Q: The target is a CMP/dCMP-type deaminase domain-containing protein: MNERQTKWDRRYVGLAQHVAGWSKDPSTKVGAVLVRPNNSVASTGFNGFPPGHDDSPELYADRGYKYQHVVHAEVNALNFLGSPATGFTLYTSFPCCPNCMEAAGEAGVKRVAFPVIDYAGRDPGWVAEWNQRIDEALEVARRYNIEVRWVDV

The starting design is a 90-residue minibinder: MSRKLTEEERKEIAKKLKELLEEVAKYADSQVSKYFRLYQKIKSLIRKVEEGEAKVNREYVNSSLYNIATYYPEFKEIIEEKFGIKVKDQ

Folding the sequences together gives this model.
Amino acid sequence: MNERQTKWDRRYVGLAQHVAGWSKDPSTKVGAVLVRPNNSVASTGFNGFPPGHDDSPELYADRGYKYQHVVHAEVNALNFLGSPATGFTLYTSFPCCPNCMEAAGEAGVKRVAFPVIDYAGRDPGWVAEWNQRIDEALEVARRYNIEVRWVDV
Amino acid sequence: MSRKLTEEERKEIAKKLKELLEEVAKYADSQVSKYFRLYQKIKSLIRKVEEGEAKVNREYVNSSLYNIATYYPEFKEIIEEKFGIKVKDQ
């Protein structure tokens, strides 16, 4: 991977991390940035209830309700784009789940980039769960011929 | 208790991590391989240790290695020997 592309990947993962801070979810904050082949920003998204939905903190505190109704950052970024994402790069602040990788592939995304996961201080059960979900997501990426990049932040 | 690594400690830890990285590289044959993911993680840890990032102390390194050995048990013995940590069997 060349140094110029590494620099852009770090910039846009950093932007995705900034966008994640806009999420009202008190425990899970994820951001996404869709970037055109020419490195221009096409769309952003963060996890949250759909547009027009009640956005009160009480609903985000109700884990069952949140799980059922929150839209992932990646899906929001794709929806807000309003067009196919053919050849685009999707930058996220946390590795894509299998469903989000599927959505990216269906939209024509060519590349997904996100941070190397930091294992320090993590519960081993959390590590095992996320490694399994990431394995599933990477298999989706392979089926869609999506290039995956781990960004060192 | 959690003090910064000395320059000598950083060099020692980085050398051991690079040796581990060489062993992992033997398995990292595609972007979908869990070993390619591990390779990237160790490479990132080496950079952080060498750059002397403030959060990277002995406990940070050991907890990261503990989690690596737990999920990648084929590297458990190497990690325990090189870093002097003990990882529970799963």

How does it sit on the target?

A: The binder's second helix lies against target Val116, Tyr119, Ile134 and Trp150, with salt bridges to Asp135 and Asp152. Its third helix follows the target loop from Asp118 to Arg122, and binder Val32, in a loop, rests on target Leu138. All structures and effects on binding here are computed, not measured.

Q: Tell me whether the first step, R37W, gains or loses affinity.

A: It loses a great deal of predicted affinity. Binder Arg37, in the second helix, lies against target Ile134 and Trp150 and pairs with Asp135. The variant cannot be placed reliably, perhaps because tryptophan gives up the charge and adds a rigid, bulky ring. The starting design remains the running best.

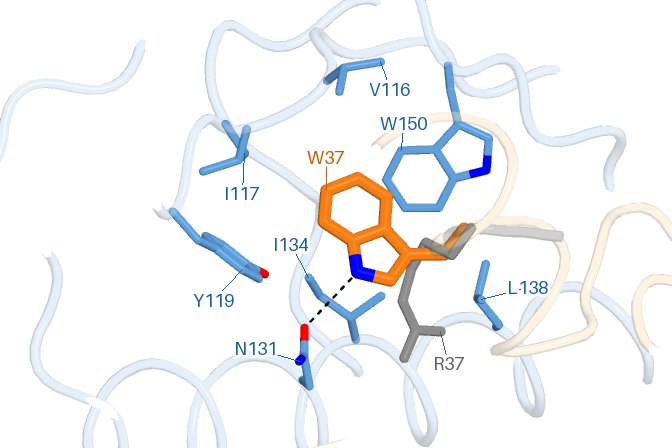
R37W is shown near target Ile134 and Trp150, with the old side chain gray, the new one orange and target residues blue. Here and below, any dashes link polar atoms that lie close in one sampled model; only those that persist from model to model count as bonds in the text.

Q: Is Y72L harmful or helpful to the complex?

A: Neither; it is predicted to be roughly neutral. Binder Tyr72, in a loop, only grazes target Tyr119, and leucine makes no lasting contact, so little seems to be at stake. Elsewhere, binder Gln31 and Tyr66 meet target Glu147 and Pro124 respectively, while binder Tyr71 leaves target Ala128. The mutation is not kept.

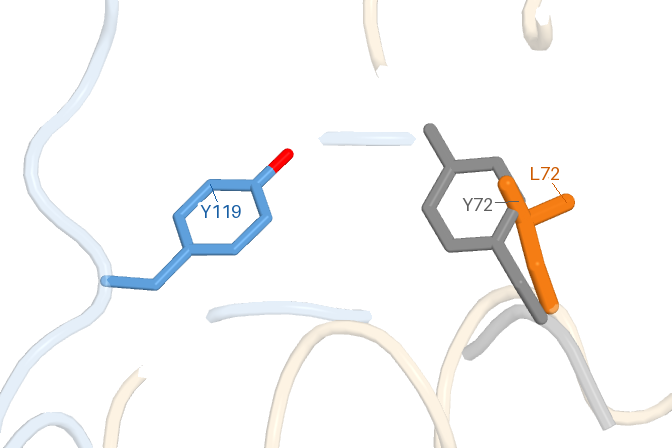
Y72L is shown beside target Tyr119.

Q: Explain what V32M does to binding.

A: It leaves predicted binding about the same. Methionine keeps this loop position's contact with target Leu138 and also reaches Val148, but the added contact brings no clear benefit. Valine stays.

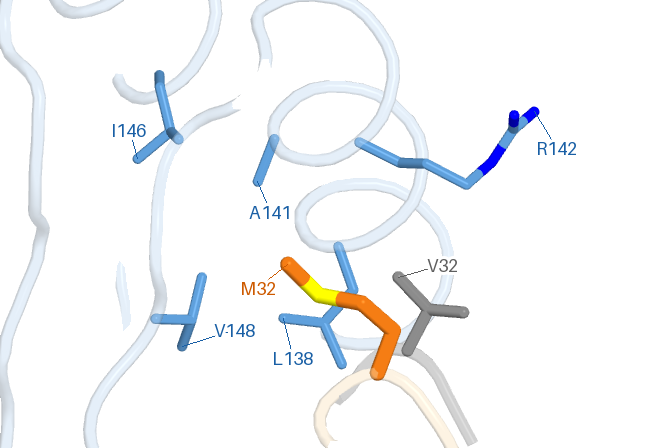
V32M is shown with target Leu138 and Val148.

Q: If we make Q31F, do we lose affinity?

A: Yes, predicted affinity falls. Binder Gln31, in the same loop, brushes target Leu138 and the stretch from Ile146 to Val148. With phenylalanine the binder's position becomes uncertain. A large nonpolar ring may fit this edge poorly, though such light contacts do not settle the cause.

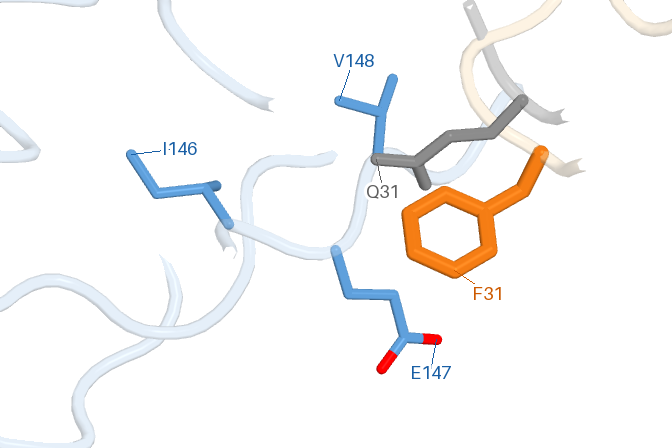
Q31F is shown alongside target Ile146, Glu147 and Val148.

Q: How would Y60L change the binder's engagement with the target?

A: It is expected to weaken engagement sharply. Binder Tyr60, in the third helix, hydrogen-bonds to target Asp118 and packs against both Asp118 and Ala120. No dependable arrangement emerges for leucine, which suggests that the hydroxyl, the ring or both help hold this target loop.

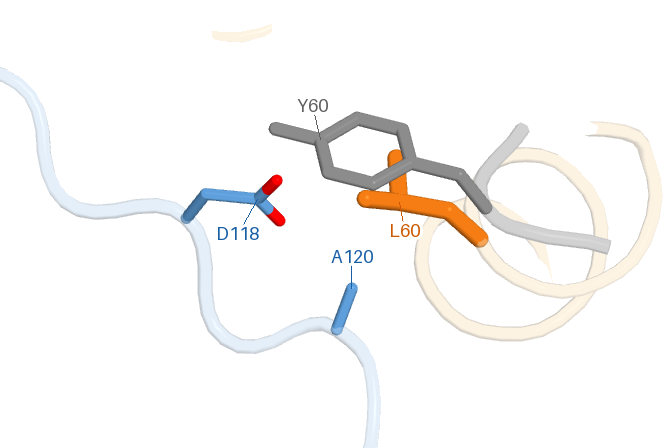
Y60L is shown with target Asp118 and Ala120.

Q: Does the R47K variant gain or lose affinity?

A: It is predicted to lose heavily. Binder Arg47, in the second helix, rests against target Asp152 and forms a salt bridge with it, despite the like charge of target Arg10 nearby. Lysine is also positive, yet the model finds no convincing fit. Arginine's reach and its broad hydrogen-bonding head probably matter beyond charge alone.

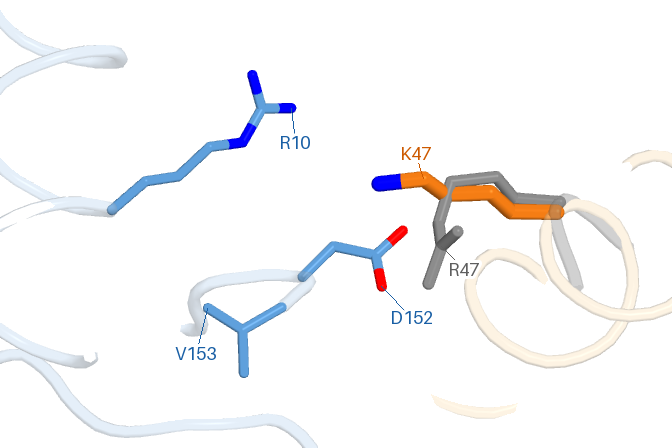
R47K is shown among target Arg10, Asp152 and Val153.

Q: Is K34G helpful or harmful?

A: Harmful, in the prediction. Binder Lys34 only skims target Asp135, so its contacts hardly explain why the variant has no well-defined placement. Glycine's flexibility may destabilize the second helix, where this residue sits.

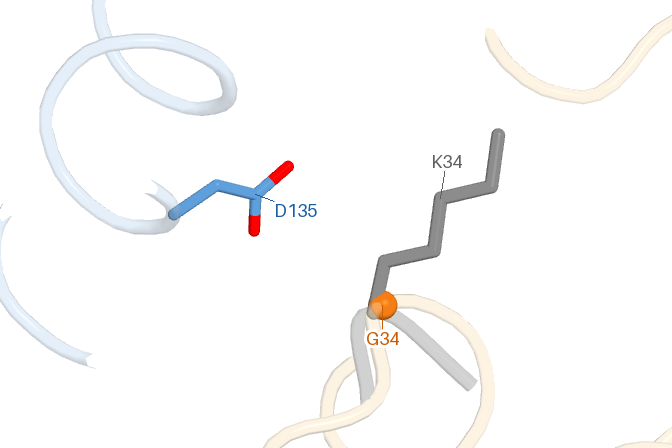
K34G is shown near target Asp135.

Q: What does S63L do to binding?

A: It impairs modelled binding. Binder Ser63, in the third helix, hydrogen-bonds to the backbone of target Gly121. Leucine cannot make that bond and may crowd the loop, although the resulting complex is too uncertain to tell. The running best is still the starting design.

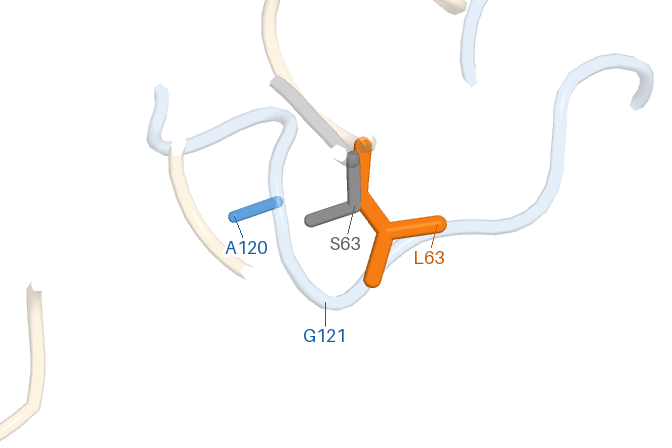
S63L is shown beside target Ala120 and Gly121.

Q: If the next step is K41I, do we lose affinity?

A: No, predicted affinity rises greatly. Binder Lys41, in the second helix, hydrogen-bonds to the backbone of target Ile117 and leans on Tyr119. Isoleucine gives up the bond but packs against both target Val116 and Tyr119, and this hydrophobic patch probably prefers a nonpolar partner to a charged one. Nearby, binder Gln40 now meets target Val116 and binder Lys48 forms a salt bridge with target Asp118, while binder Tyr60 loses its packing against that aspartate. The K41I variant becomes the running best.

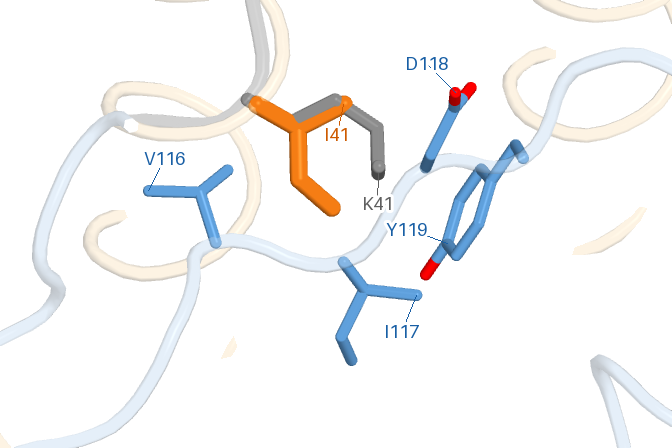
K41I is shown with target Val116, Ile117, Asp118 and Tyr119.

Q: How would adding Y71S change engagement?

A: It strengthens predicted engagement. In the running best, binder Tyr71 in the third helix lies against target Ala128 and Asn131 and hydrogen-bonds to Asp135. Serine trades these for a hydrogen bond to target Asn131. A small polar group may sit more comfortably against this target helix, even with less contact. K41I/Y71S is carried forward.

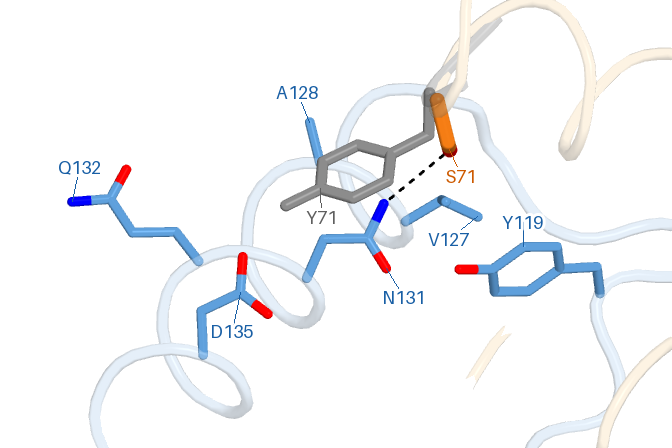
Y71S is shown near target Ala128, Asn131 and Asp135.

Q: Tell me whether Q40M gains or loses affinity.

A: Neither; computed affinity is essentially unchanged. Binder Gln40, in the second helix, touches target Val116 and Trp150, and methionine does the same. Either side chain seems able to supply that packing, and glutamine stays.

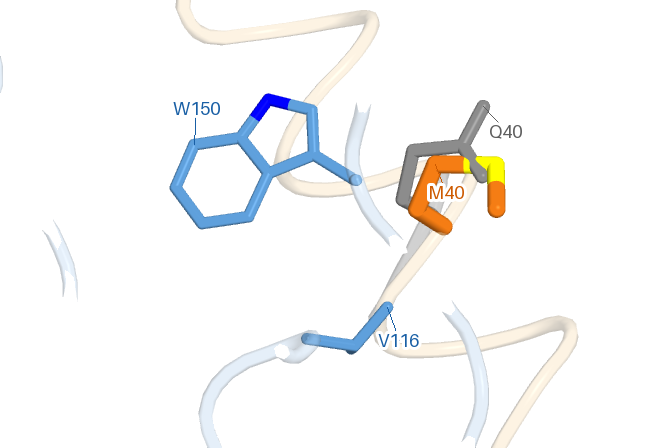
Q40M is shown with target Val116 and Trp150.

Q: Is V32M harmful or helpful on top of K41I/Y71S?

A: It is again roughly neutral in the model. Here binder Val32 contacts target Leu138 and Arg142, whereas methionine keeps only Leu138. Binder Ser63 picks up packing against target Ala120, but the running best does not change.

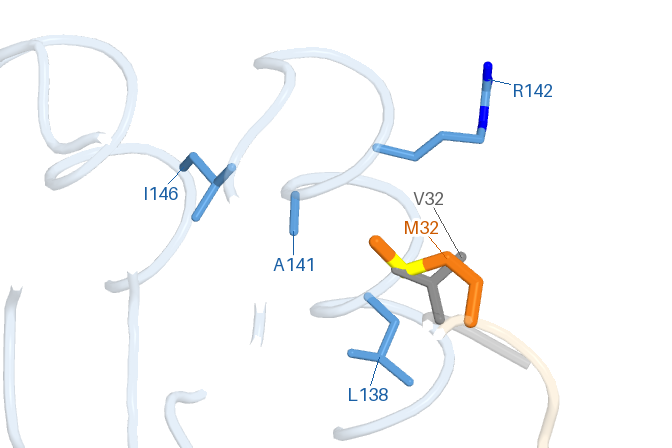
V32M is shown near target Leu138, Ala141 and Arg142.

Q: Explain what V32Y does to binding.

A: It enhances predicted binding. Tyrosine keeps valine's contacts with target Leu138 and Arg142, extends to Ala141 and Val148, and hydrogen-bonds to the backbone of Ile146. Since methionine brings no gain, the benefit probably comes from the ring's shape, the hydroxyl or both, more than from length alone. V32Y joins the running best.

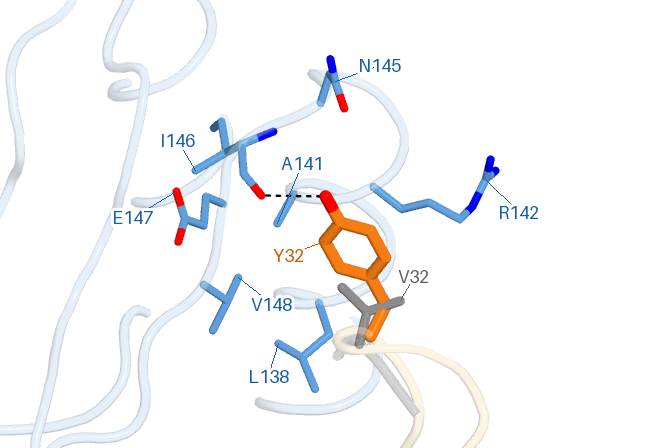
V32Y is shown among target Leu138, Ala141, Arg142, Ile146 and Val148.

Q: If we make K34R, do we lose affinity?

A: No, predicted affinity holds about level. Arginine turns the glancing contact of binder Lys34 with target Asp135 into a salt bridge. That may add little because binder Arg37 already pairs with the same aspartate. Lysine is retained.

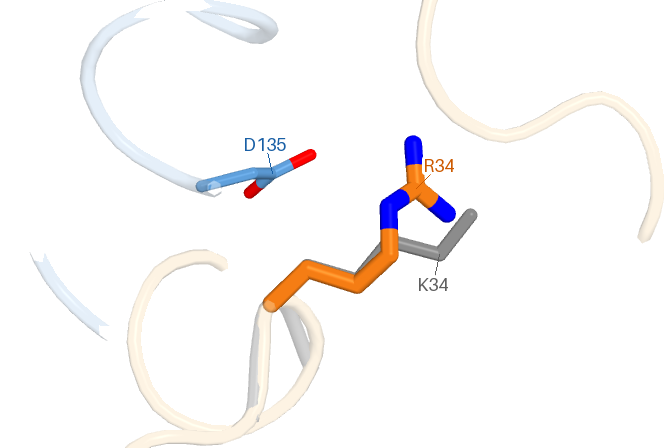
K34R is shown beside target Asp135.

Q: How would F36E change engagement?

A: It leaves modelled engagement much as it is. Binder Phe36, in the second helix, rests on target Trp150, while glutamate finds no steady partner. Binder Arg37 gains a contact with target Asn131. The ring may be dispensable because binder Arg37 and Gln40 also cover the tryptophan. The mutation is not adopted.

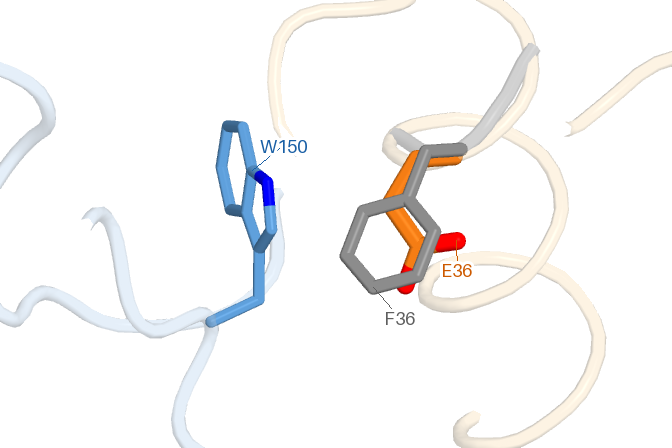
F36E is shown next to target Trp150.

Q: Which design is best overall?

A: The V32Y/K41I/Y71S variant, which has a confidently modelled interface and is predicted to bind far better than the start: MSRKLTEEERKEIAKKLKELLEEVAKYADSQYSKYFRLYQIIKSLIRKVEEGEAKVNREYVNSSLYNIATSYPEFKEIIEEKFGIKVKDQ

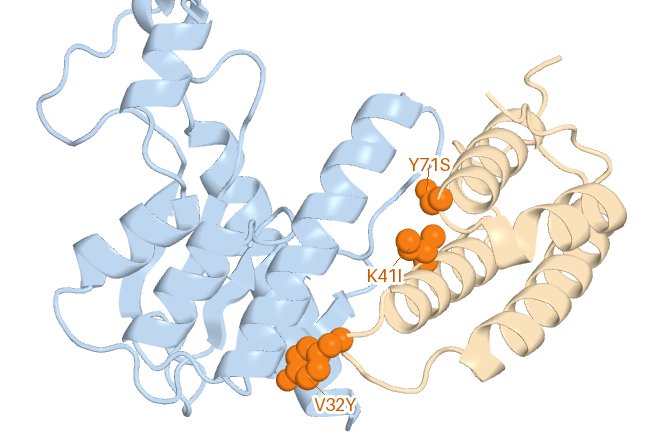
The whole complex is shown with the target pale blue, the binder pale orange and the V32Y/K41I/Y71S side chains as orange spheres.

Q: What does this target want from a binder?

A: The predictions favor a nonpolar side chain, isoleucine, at binder position 41 against target Val116 and Tyr119. They also favor tyrosine at 32, spanning target Leu138 and Val148, and a small polar serine at 71, facing target Asn131.

Around these, they favor keeping binder Arg37 and Arg47 paired with target Asp135 and Asp152, and binder Tyr60 and Ser63 hydrogen-bonded to target Asp118 and Gly121. Binder Asn67 also bonds to that loop's backbone, though no step tests it. Binder positions 36, 40 and 72 tolerate the mutations tried.

On the binder, they argue against large rings at 31 and 37, leucine at 60 or 63, glycine at 34 and even lysine at 47. An added contact or salt bridge does not by itself improve predicted binding.